# Substitutions in a minibinder against a Shewanella RES domain protein

The target is a RES domain-containing protein from Shewanella.

Target sequence: MKLYRIVSKQYVDSAWNGQGAAMYGGRWNSLGVPMVYTSPTLSLAILEVLVHLNSPRRFDNFVTLELELPESELMMLPQSELAEGWRYNEIMSRGLGDSFIESESAAGLMVPSFIVPLEHNVLVNPSNPVVIESVKNAVDLKYQIDPRLI

Starting binder sequence: MKYTIKELRKIYDEEIGKLAAKFPNLSPSGKAKFNKTKERAFAYYKGLLEKGEIDSDDFFEILEKSKEELLKLLKELANQ

Predicted starting complex, target first:
């Protein structure tokens, strides 16, 4: 399965190690927990970036990255793990993501997108041996976000 | 690096302690979750400092962002 991640150029060297998520926290990880956020489609990856560009800050130079993981190394988060209102319960979503990392049971966890809840993003464990190996073949797609979208 | 890791640990504990003092009525489980997050975060920053991937100036920038996230966590825990 091909997974997509769009990062600012200044962070490309740490794009696959989960450092930004560990330093600042994320929707599915607590502070100090390394995690890599990816999307299974480039269109969803673009949408995930765009919702954070509402800031009056400049255009960043983005790099569009592709990673391939075997589908057998991915798990789906069971719907039963999501209580009602999960989109508004960051303690719960961070707890679920932290448990995924701690369990070491899979390379990736498919979780609902907050922007498009009928679709999934993929949380990637940067310490998983399959991920470490697959990152060696990660590519820069050289794709630039269409300027009409920003 | 102008500060030792021990000095940065002390500053971290003092700054985060000021935030936590604003929430004296957290449940025991809320306090435990906060402390786990606080300690895990510093352990990660310490690792970066030891590897030379960040310096003291970087740490102070990170600390300000961490205080924002830890305050948000305290507010969420206080509403449980």
């Amino acid at each position: 399965m091909k997974l997509y991640r769009i990062v600012s150029k200044q962070y490309v060297d740490s794009a696959w190690n989960g450092q930004g998520a560990a330093m600042y926290g994320g929707r599915w990880n607590s502070l100090g927990v390394p995690m890599v956020y990816t999307s299974p489609t480039l269109s969803l990856a673009i949408l995930e970036v765009l919702v954070h560009l509402n800031s009056p800050r400049r255009f960043d130079n983005f790099v569009t990255l592709e990673l391939e993981l075997p589908e057998s190394e991915l798990m789906m988060l069971p719907q039963s793990e999501l209580a009602e209102g999960w989109r508004y319960n960051e303690i719960m979503s961070r707890g679920l993501g932290d448990s995924f990392i701690e369990s070491e049971s899979a390379a990736g966890l498919m979780v609902p997108s907050f922007i498009v809840p009928l679709e999934h993003n993929v949380l990637v464990n940067p310490s998983n041996p399959v991920v470490i190996e697959s990152v060696k073949n990660a590519v820069d797609l050289k794709y630039q976000i269409d300027p009409r979208l920003i | 690096m102008k500060y030792t890791i021990k000095e940065l640990r002390k500053i971290y504990d003092e700054e985060i302690g000021k935030l936590a003092a604003k929430f004296p009525n957290l449940s025991p489980s809320g306090k435990a979750k906060f402390n786990k997050t606080k300690e895990r975060a510093f352990a990660y920053y310490k690792g970066l400092l030891e590897k030379g991937e960040i310096d003291s100036d970087d740490f102070f920038e990170i600390l300000e962002k961490s205080k924002e996230e830890l305050l948000k966590l305290l507010k969420e825990l206080a509403n449980q």

All structures and binding outcomes here are computed from models of the binder with its target, and none has been measured.

1. Does the L73R+L77Q variant lose affinity for the target? Yes, a large loss is predicted, and the starting design stays. Both leucines sit on the binder's helix 3 and rest against the target's I91. Q77 only grazes that residue, while R73 turns to hydrogen-bond with the target's S30 and lies against its R94, a like charge. Lost hydrophobic cover and charge repulsion probably outweigh the gains, which include a salt bridge from binder E76 to target R94.

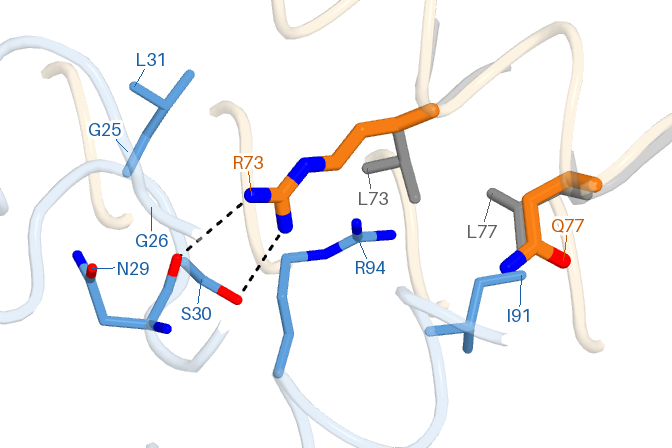
L73R+L77Q near the target's S30, I91 and R94, with old side chains in gray, new ones in orange and target residues in blue. The close-ups each come from a single predicted structure, whose polar contacts are dashed; the description keeps to bonds found in a majority of the models.

2. Suppose R40L+E76H were present. Would the binder become poorer? Yes, far poorer in the prediction. R40, on helix 2, lies across the target's G32 and V33 and forms salt bridges with its D98 and E102. Leucine has no charge to offer and hardly reaches the loop. On helix 3, H76 keeps the contact with target I91, though binder L77 loses it. The missing salt bridges are the likeliest cause.

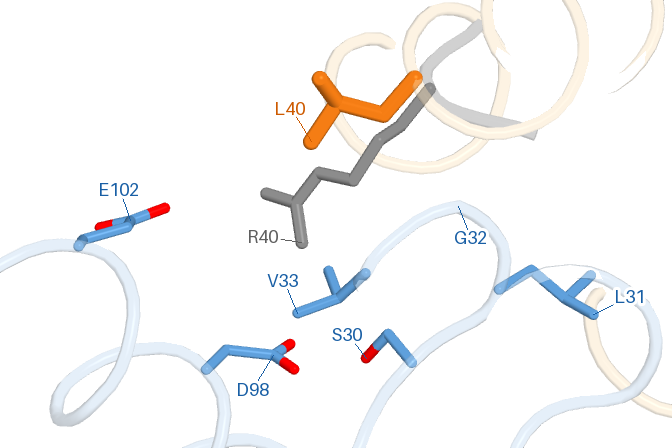
R40L beside the target's G32, V33, D98 and E102.

3. Is T37I+L70Y bad news for binding? No, the predicted effect is about neutral, and the pair is not kept. On helix 2, I37 settles against the target's S30, which threonine only brushed. On helix 3, Y70 meets the target's L31 as leucine did. New contacts appear elsewhere, while binder R40 loses touch with target G32. The larger side chains seem to fit without adding any net benefit.

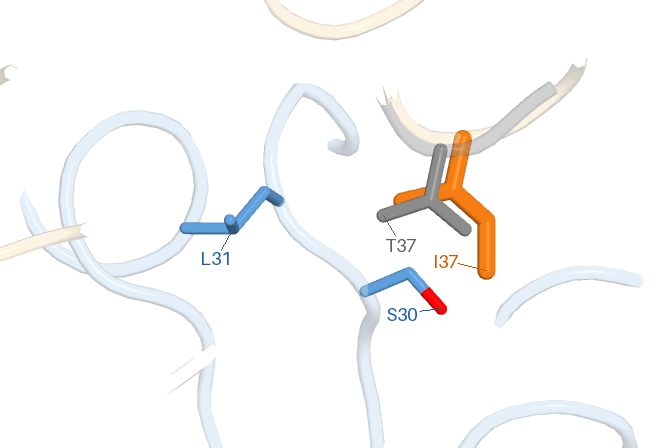
T37I beside the target's S30 and L31.

4. If the E53W+I62A variant were made, would it lose grip on the target? Yes, its modelled grip loosens. Binder position 53, in a loop, only skims the target's Q19 as either glutamate or tryptophan. I62, on helix 3, presses against the target's M23, which the much shorter alanine scarcely reaches. Losing that hydrophobic contact is the more plausible explanation.

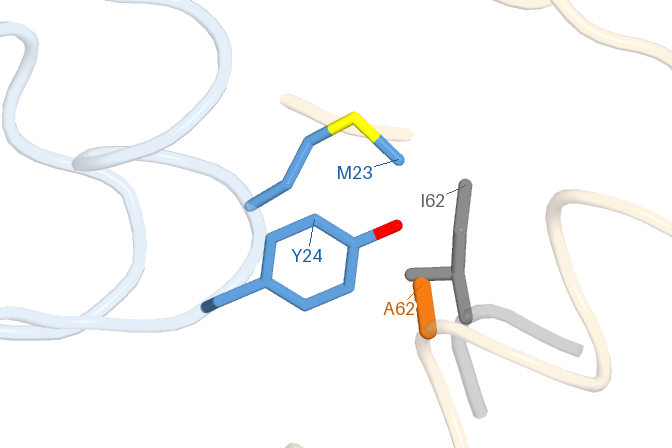
I62A beside the target's M23 and Y24.

5. Can the K65L+E76D variant out-bind the best design so far? No, it is predicted to roughly tie, so the starting design remains. Both substitutions are on helix 3. L65 lies against the target's Y24 as lysine did, suggesting that this contact needs a hydrocarbon surface more than a charge. D76, like glutamate, touches the target's I91 and sits near the like charge of its E90.

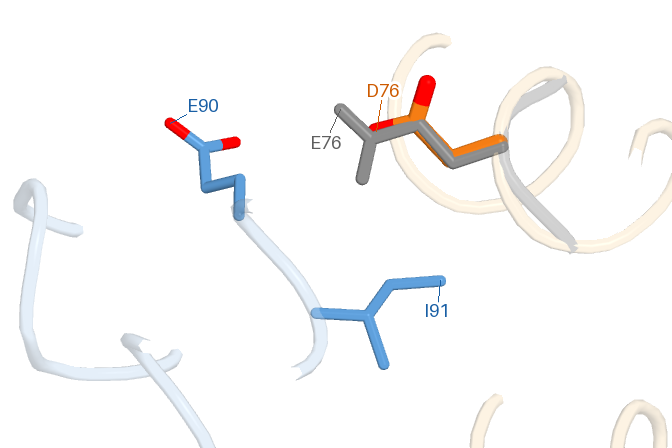
E76D beside the target's E90 and I91.

6. Does the I62T+K72F variant lose affinity? Yes, its computed affinity drops. On helix 3, T62 still reaches the target's M23, but is smaller and more polar than isoleucine. F72 leans on the target's E90 without the salt bridge that lysine made. Binder Y45 also loses its hydrogen bond to the backbone of target M23, and binder L48 slips off that residue. Either substitution could be responsible.

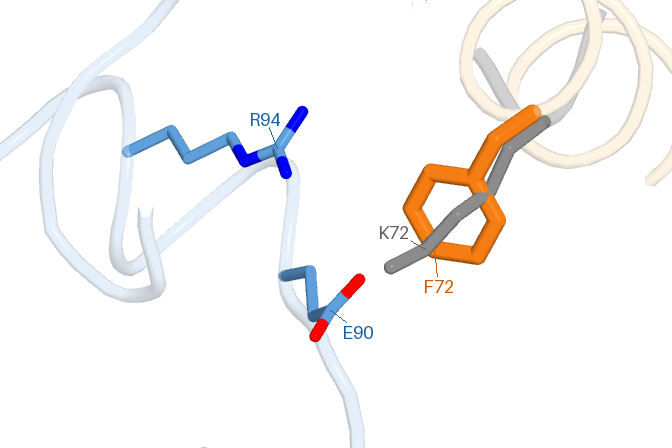
K72F beside the target's E90 and R94.

7. Suppose E69Q+E76S were present. Would this be a poorer binder? No, it is expected to be about as good, and it is not carried forward. Both helix 3 glutamates sat near the target's negative E90. Q69 stays against the target's L31 and exchanges a salt bridge with its R94 for a hydrogen bond, while S76 still touches target I91. Relief from repulsion may balance the lost charge pairing.

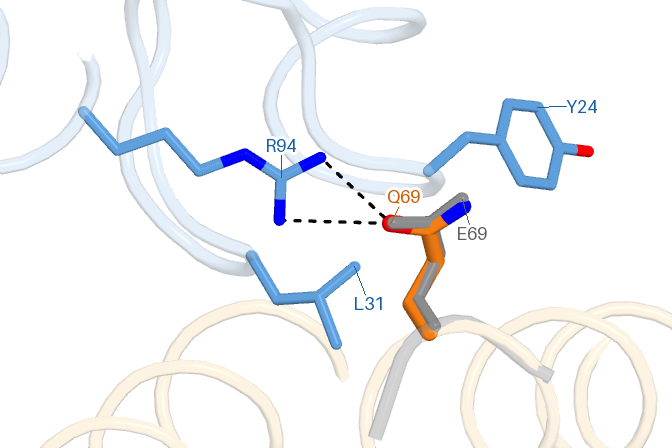
E69Q beside the target's Y24, L31 and R94.

8. Does A41Y+K65N spell trouble for binding? Yes, predicted binding suffers badly. Before the change, A41 on helix 2 fits against the target's L31, and K65 on helix 3 lies along its Y24. The variant cannot be placed reliably on the target, so its contacts are unknown. A tyrosine ring may be too big for alanine's space, although the shorter, polar N65 could also contribute.

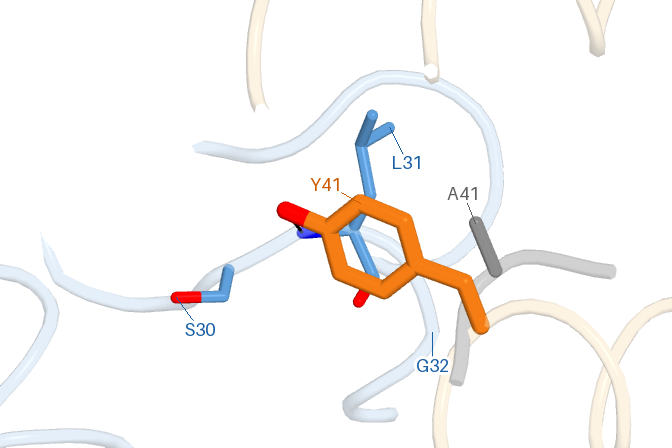
A41Y with the target's S30, L31 and G32.

9. Would R40D+S66N loosen the binder's hold? Yes, by a large margin in the model. Aspartate gives up R40's salt bridges and brings a negative charge toward the target's acidic D98 and E102. On helix 3, N66 gains contact with the target's L31 and a hydrogen bond to the backbone of its M23. Both designs lacking R40 fare very poorly, which suggests that the arginine is an anchor.

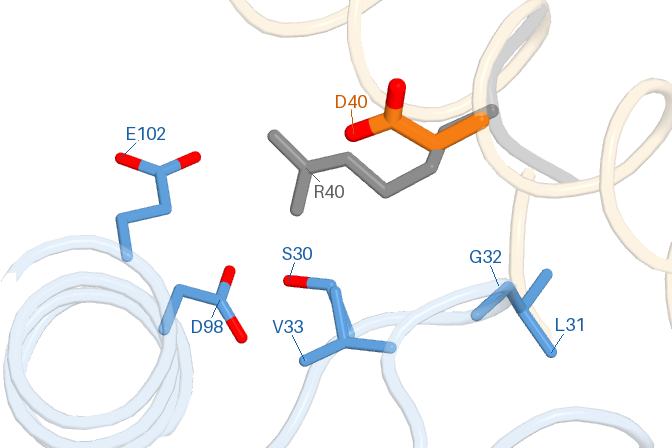
R40D beside the target's G32, V33, D98 and E102.

10. Can the Y45L+E69Q variant out-bind the best design so far? Yes, it is predicted to, and both substitutions are carried forward. On helix 2, leucine gives up Y45's packing and backbone hydrogen bond with the target's M23. Q69 keeps its contact with target L31, loses the salt bridge to target R94 and no longer sets a negative charge near target E90. Binder E76 now pairs with that R94 instead. This rearrangement of charges may help, but the contacts do not explain why losing the tyrosine is affordable.

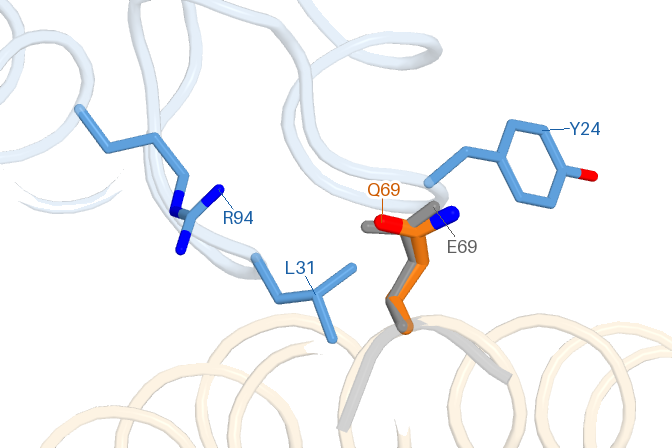
E69Q with the target's Y24, L31 and R94.

11. Does adding I54V+E76I cost affinity? Yes, the predicted loss is large. Binder loop residue I54 only grazed the target's M23, and valine makes no lasting contact. I76 still meets the target's I91 but cannot form the salt bridge with its R94. Serine was tolerated here in design 7, so the loss might reflect the charge pairing acquired since then, isoleucine's shape, or the substitution at 54.

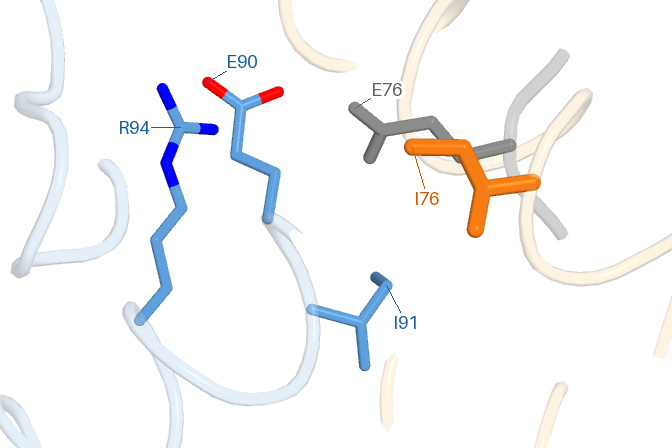
E76I beside the target's E90, I91 and R94.

12. Suppose Y44V+L48A were added. Would the binder become poorer? Yes, according to the prediction. On helix 2, the broad ring of Y44 spans the target's Q19, A22, G32 and P34. Valine picks up the target's M23 but loses Q19 and P34, probably because it is too small to bridge the patch. Position 48 makes only faint contact before and after. The salt bridge from binder E76 to target R94 also disappears.

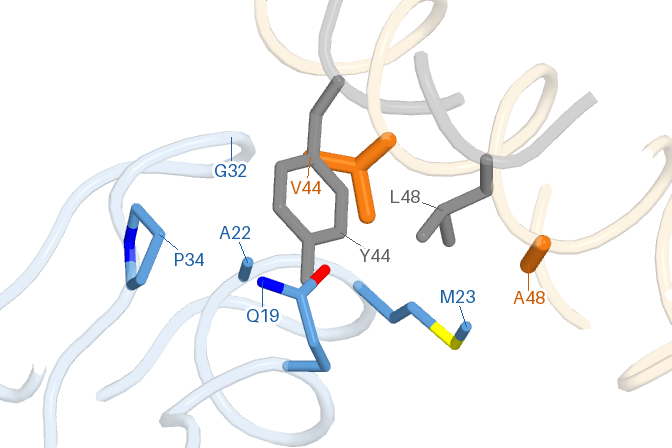
Y44V+L48A beside the target's Q19, A22, M23, G32 and P34.

13. Is S66L+E76D bad news? Yes, modelled binding falls sharply, and no dependable bound arrangement emerges. S66 sat just within reach of the target's M23 and L31, where leucine might cause crowding. The shorter D76 might also fail to reach the target's R94, although aspartate was tolerated in design 5, before that salt bridge existed. Neither idea can be checked against the new contacts.

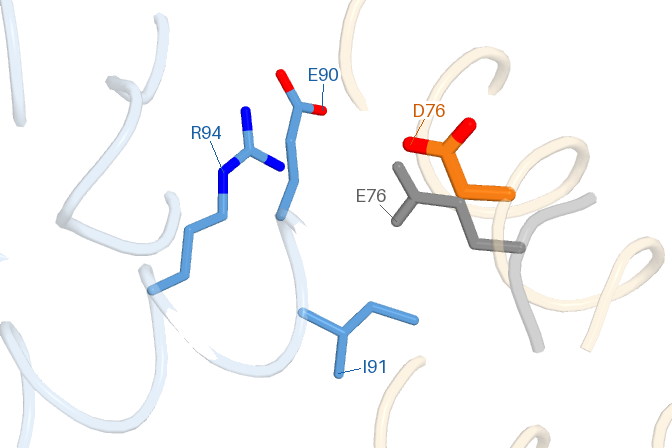
E76D with the target's E90, I91 and R94.

14. If the K46E+L63F variant were made, would it lose grip? No, its predicted grip tightens, and it becomes the best design so far, retaining Y45L+E69Q. Neither position 46 on helix 2 nor position 63 on helix 3 holds a contact with the target, before or after. Binder S66 does settle against target L31. A shift in how the helices sit is possible, but direct contacts do not explain the gain.

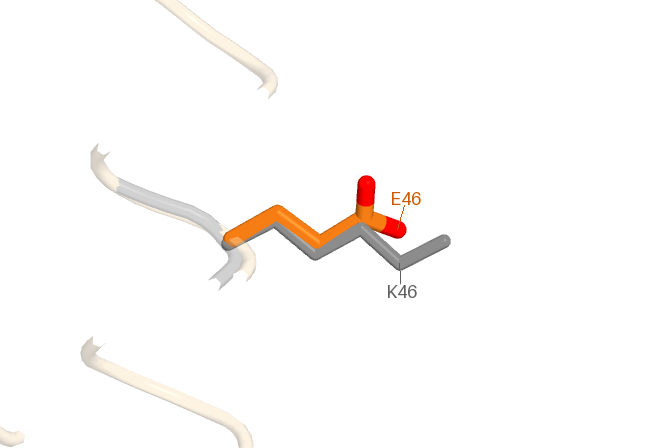
K46E, with no target residue close enough to be drawn.

15. Can adding L45M+L73V beat the best design so far? No, it falls short in the prediction. L45 now lightly touches the target's M23, and methionine loses even that. L73 brushes the target's I91 and R94, while the shorter valine brushes only R94. These small changes account for little, though the result fits the earlier hint that hydrophobic cover near target I91 is useful.

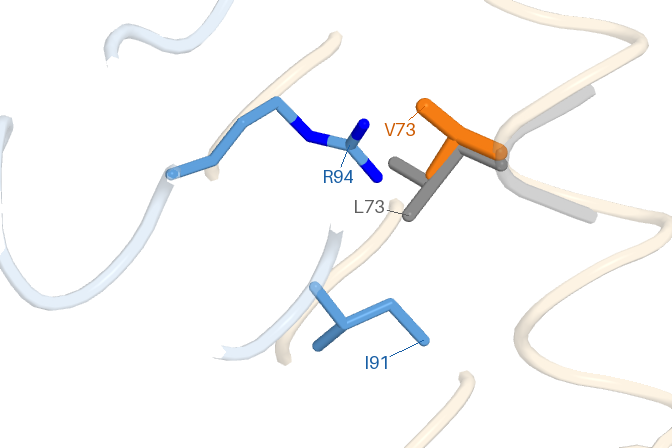
L73V beside the target's I91 and R94.

16. Does the A41W+I62N variant lose affinity? Yes, a great deal in the model. W41 keeps the contact with target L31 and adds a hydrogen bond to the backbone of target M23. N62 still touches that methionine, but trades packing against target Y24 for a hydrogen bond. Binder Y44 loses target Q19. The new bonds apparently cannot make up for extra bulk at 41, reduced hydrophobicity at 62, or both.

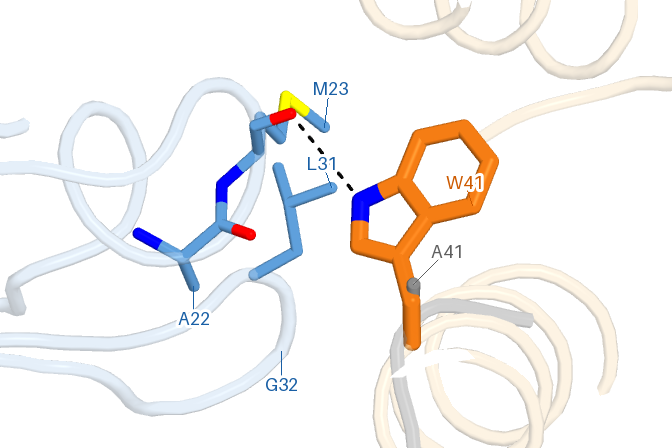
A41W beside the target's A22, M23, L31 and G32.

17. Suppose K33S+F60L were present. Would the binder be poorer? No, its expected binding is about the same, and the pair is left behind. K33, on helix 2, by now only skims the target's I91, and serine loses that touch. Position 60, on helix 3, stays clear of the target with either side chain. Neither original residue appears essential to the interface.

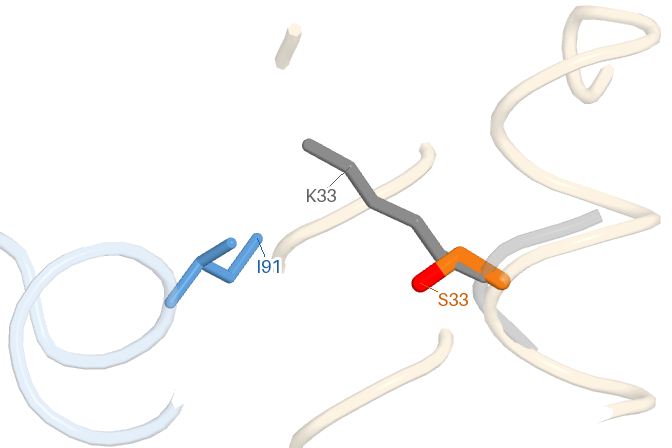
K33S near the target's I91.

18. Does A41L+K72E hurt binding? Yes, binding is predicted to weaken. L41 touches the target's G32 as well as its L31, but binder S66 loses its contact with that leucine. E72 abandons lysine's salt bridge with the target's E90, whose charge it now shares, and makes no stable contact. Crowding and the lost charge pair are both plausible causes, each consistent with earlier designs.

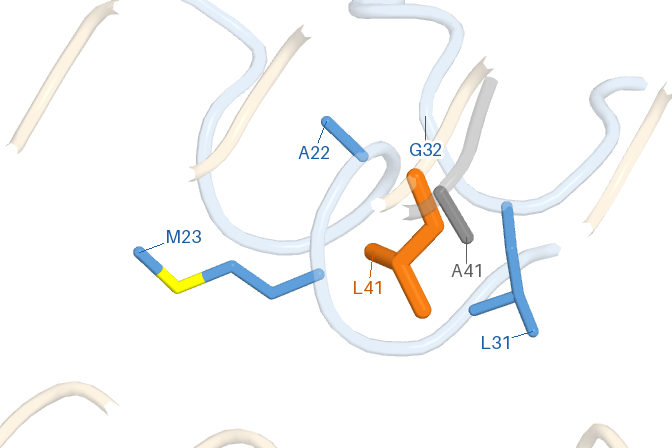
A41L beside the target's A22, M23, L31 and G32.

19. Would L45Y+K75E loosen the binder's grip? Yes, the computed grip is weaker. Returning tyrosine to position 45 restores the hydrogen bond to the backbone of the target's M23, while position 75 on helix 3 stays out of contact as either lysine or glutamate. The contacts leave the decline unexplained. It agrees with design 10 in favoring leucine at 45, but neither design changes that position alone.

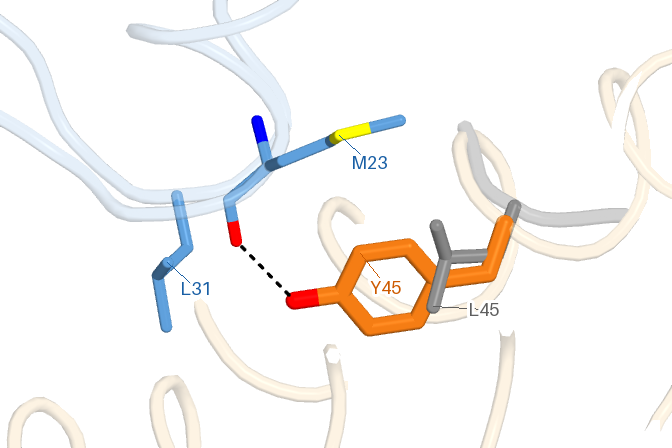
L45Y beside the target's M23 and L31.

The best design overall is design 14, carrying Y45L+K46E+E69Q+L63F. It is predicted to bind far better than the starting design, and its interface is modelled with confidence.

Final binder sequence: MKYTIKELRKIYDEEIGKLAAKFPNLSPSGKAKFNKTKERAFAYLEGLLEKGEIDSDDFFEIFEKSKEQLLKLLKELANQ

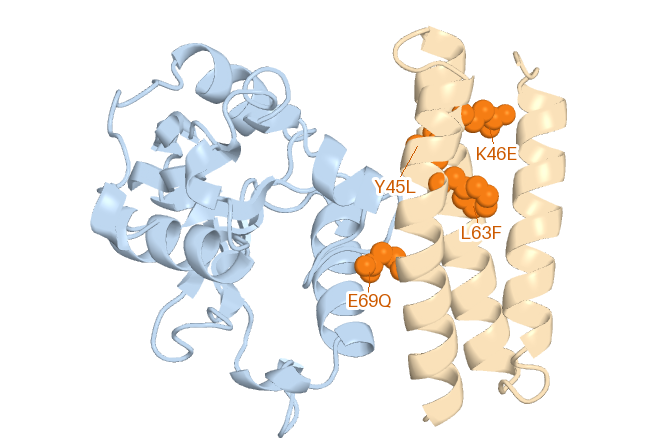
The whole final complex, with the target in pale blue, the binder in pale orange and side chains that differ from the start as orange spheres.

What does this target want from a binder? Because substitutions came in pairs, preferences at single positions are inferences. On helix 2, the predictions favor positive side chains facing the target's acidic patch, with R40 reaching D98 and E102, and K36 pairing with E102. They also favor a small alanine at 41 against the target's L31 and a broad tyrosine at 44 across its Q19, A22, G32 and P34.

On helix 3, the predictions favor hydrophobic I62 against the target's M23 and Y24, with lysine or leucine at 65 beside Y24. Small S66, neutral Q69 and hydrophobic L70 gather around the target's L31. K72 pairs with the target's E90 and E76 with its R94, while L77 and the loop residue Q80 cover its I91, with L73 nearby. L45, E46 and F63 belong to the favored combination despite little or no direct contact.

The predictions argue against removing the positive charge at 40 or 72, enlarging 41 or 66, shrinking 44, making 62 small or polar, and replacing the leucines at 73 and 77. Once E76 pairs with the target's R94, they favor leaving it in place. An extra hydrogen bond is not enough reason to keep a substitution, since several designs gain one and are still predicted to bind less well.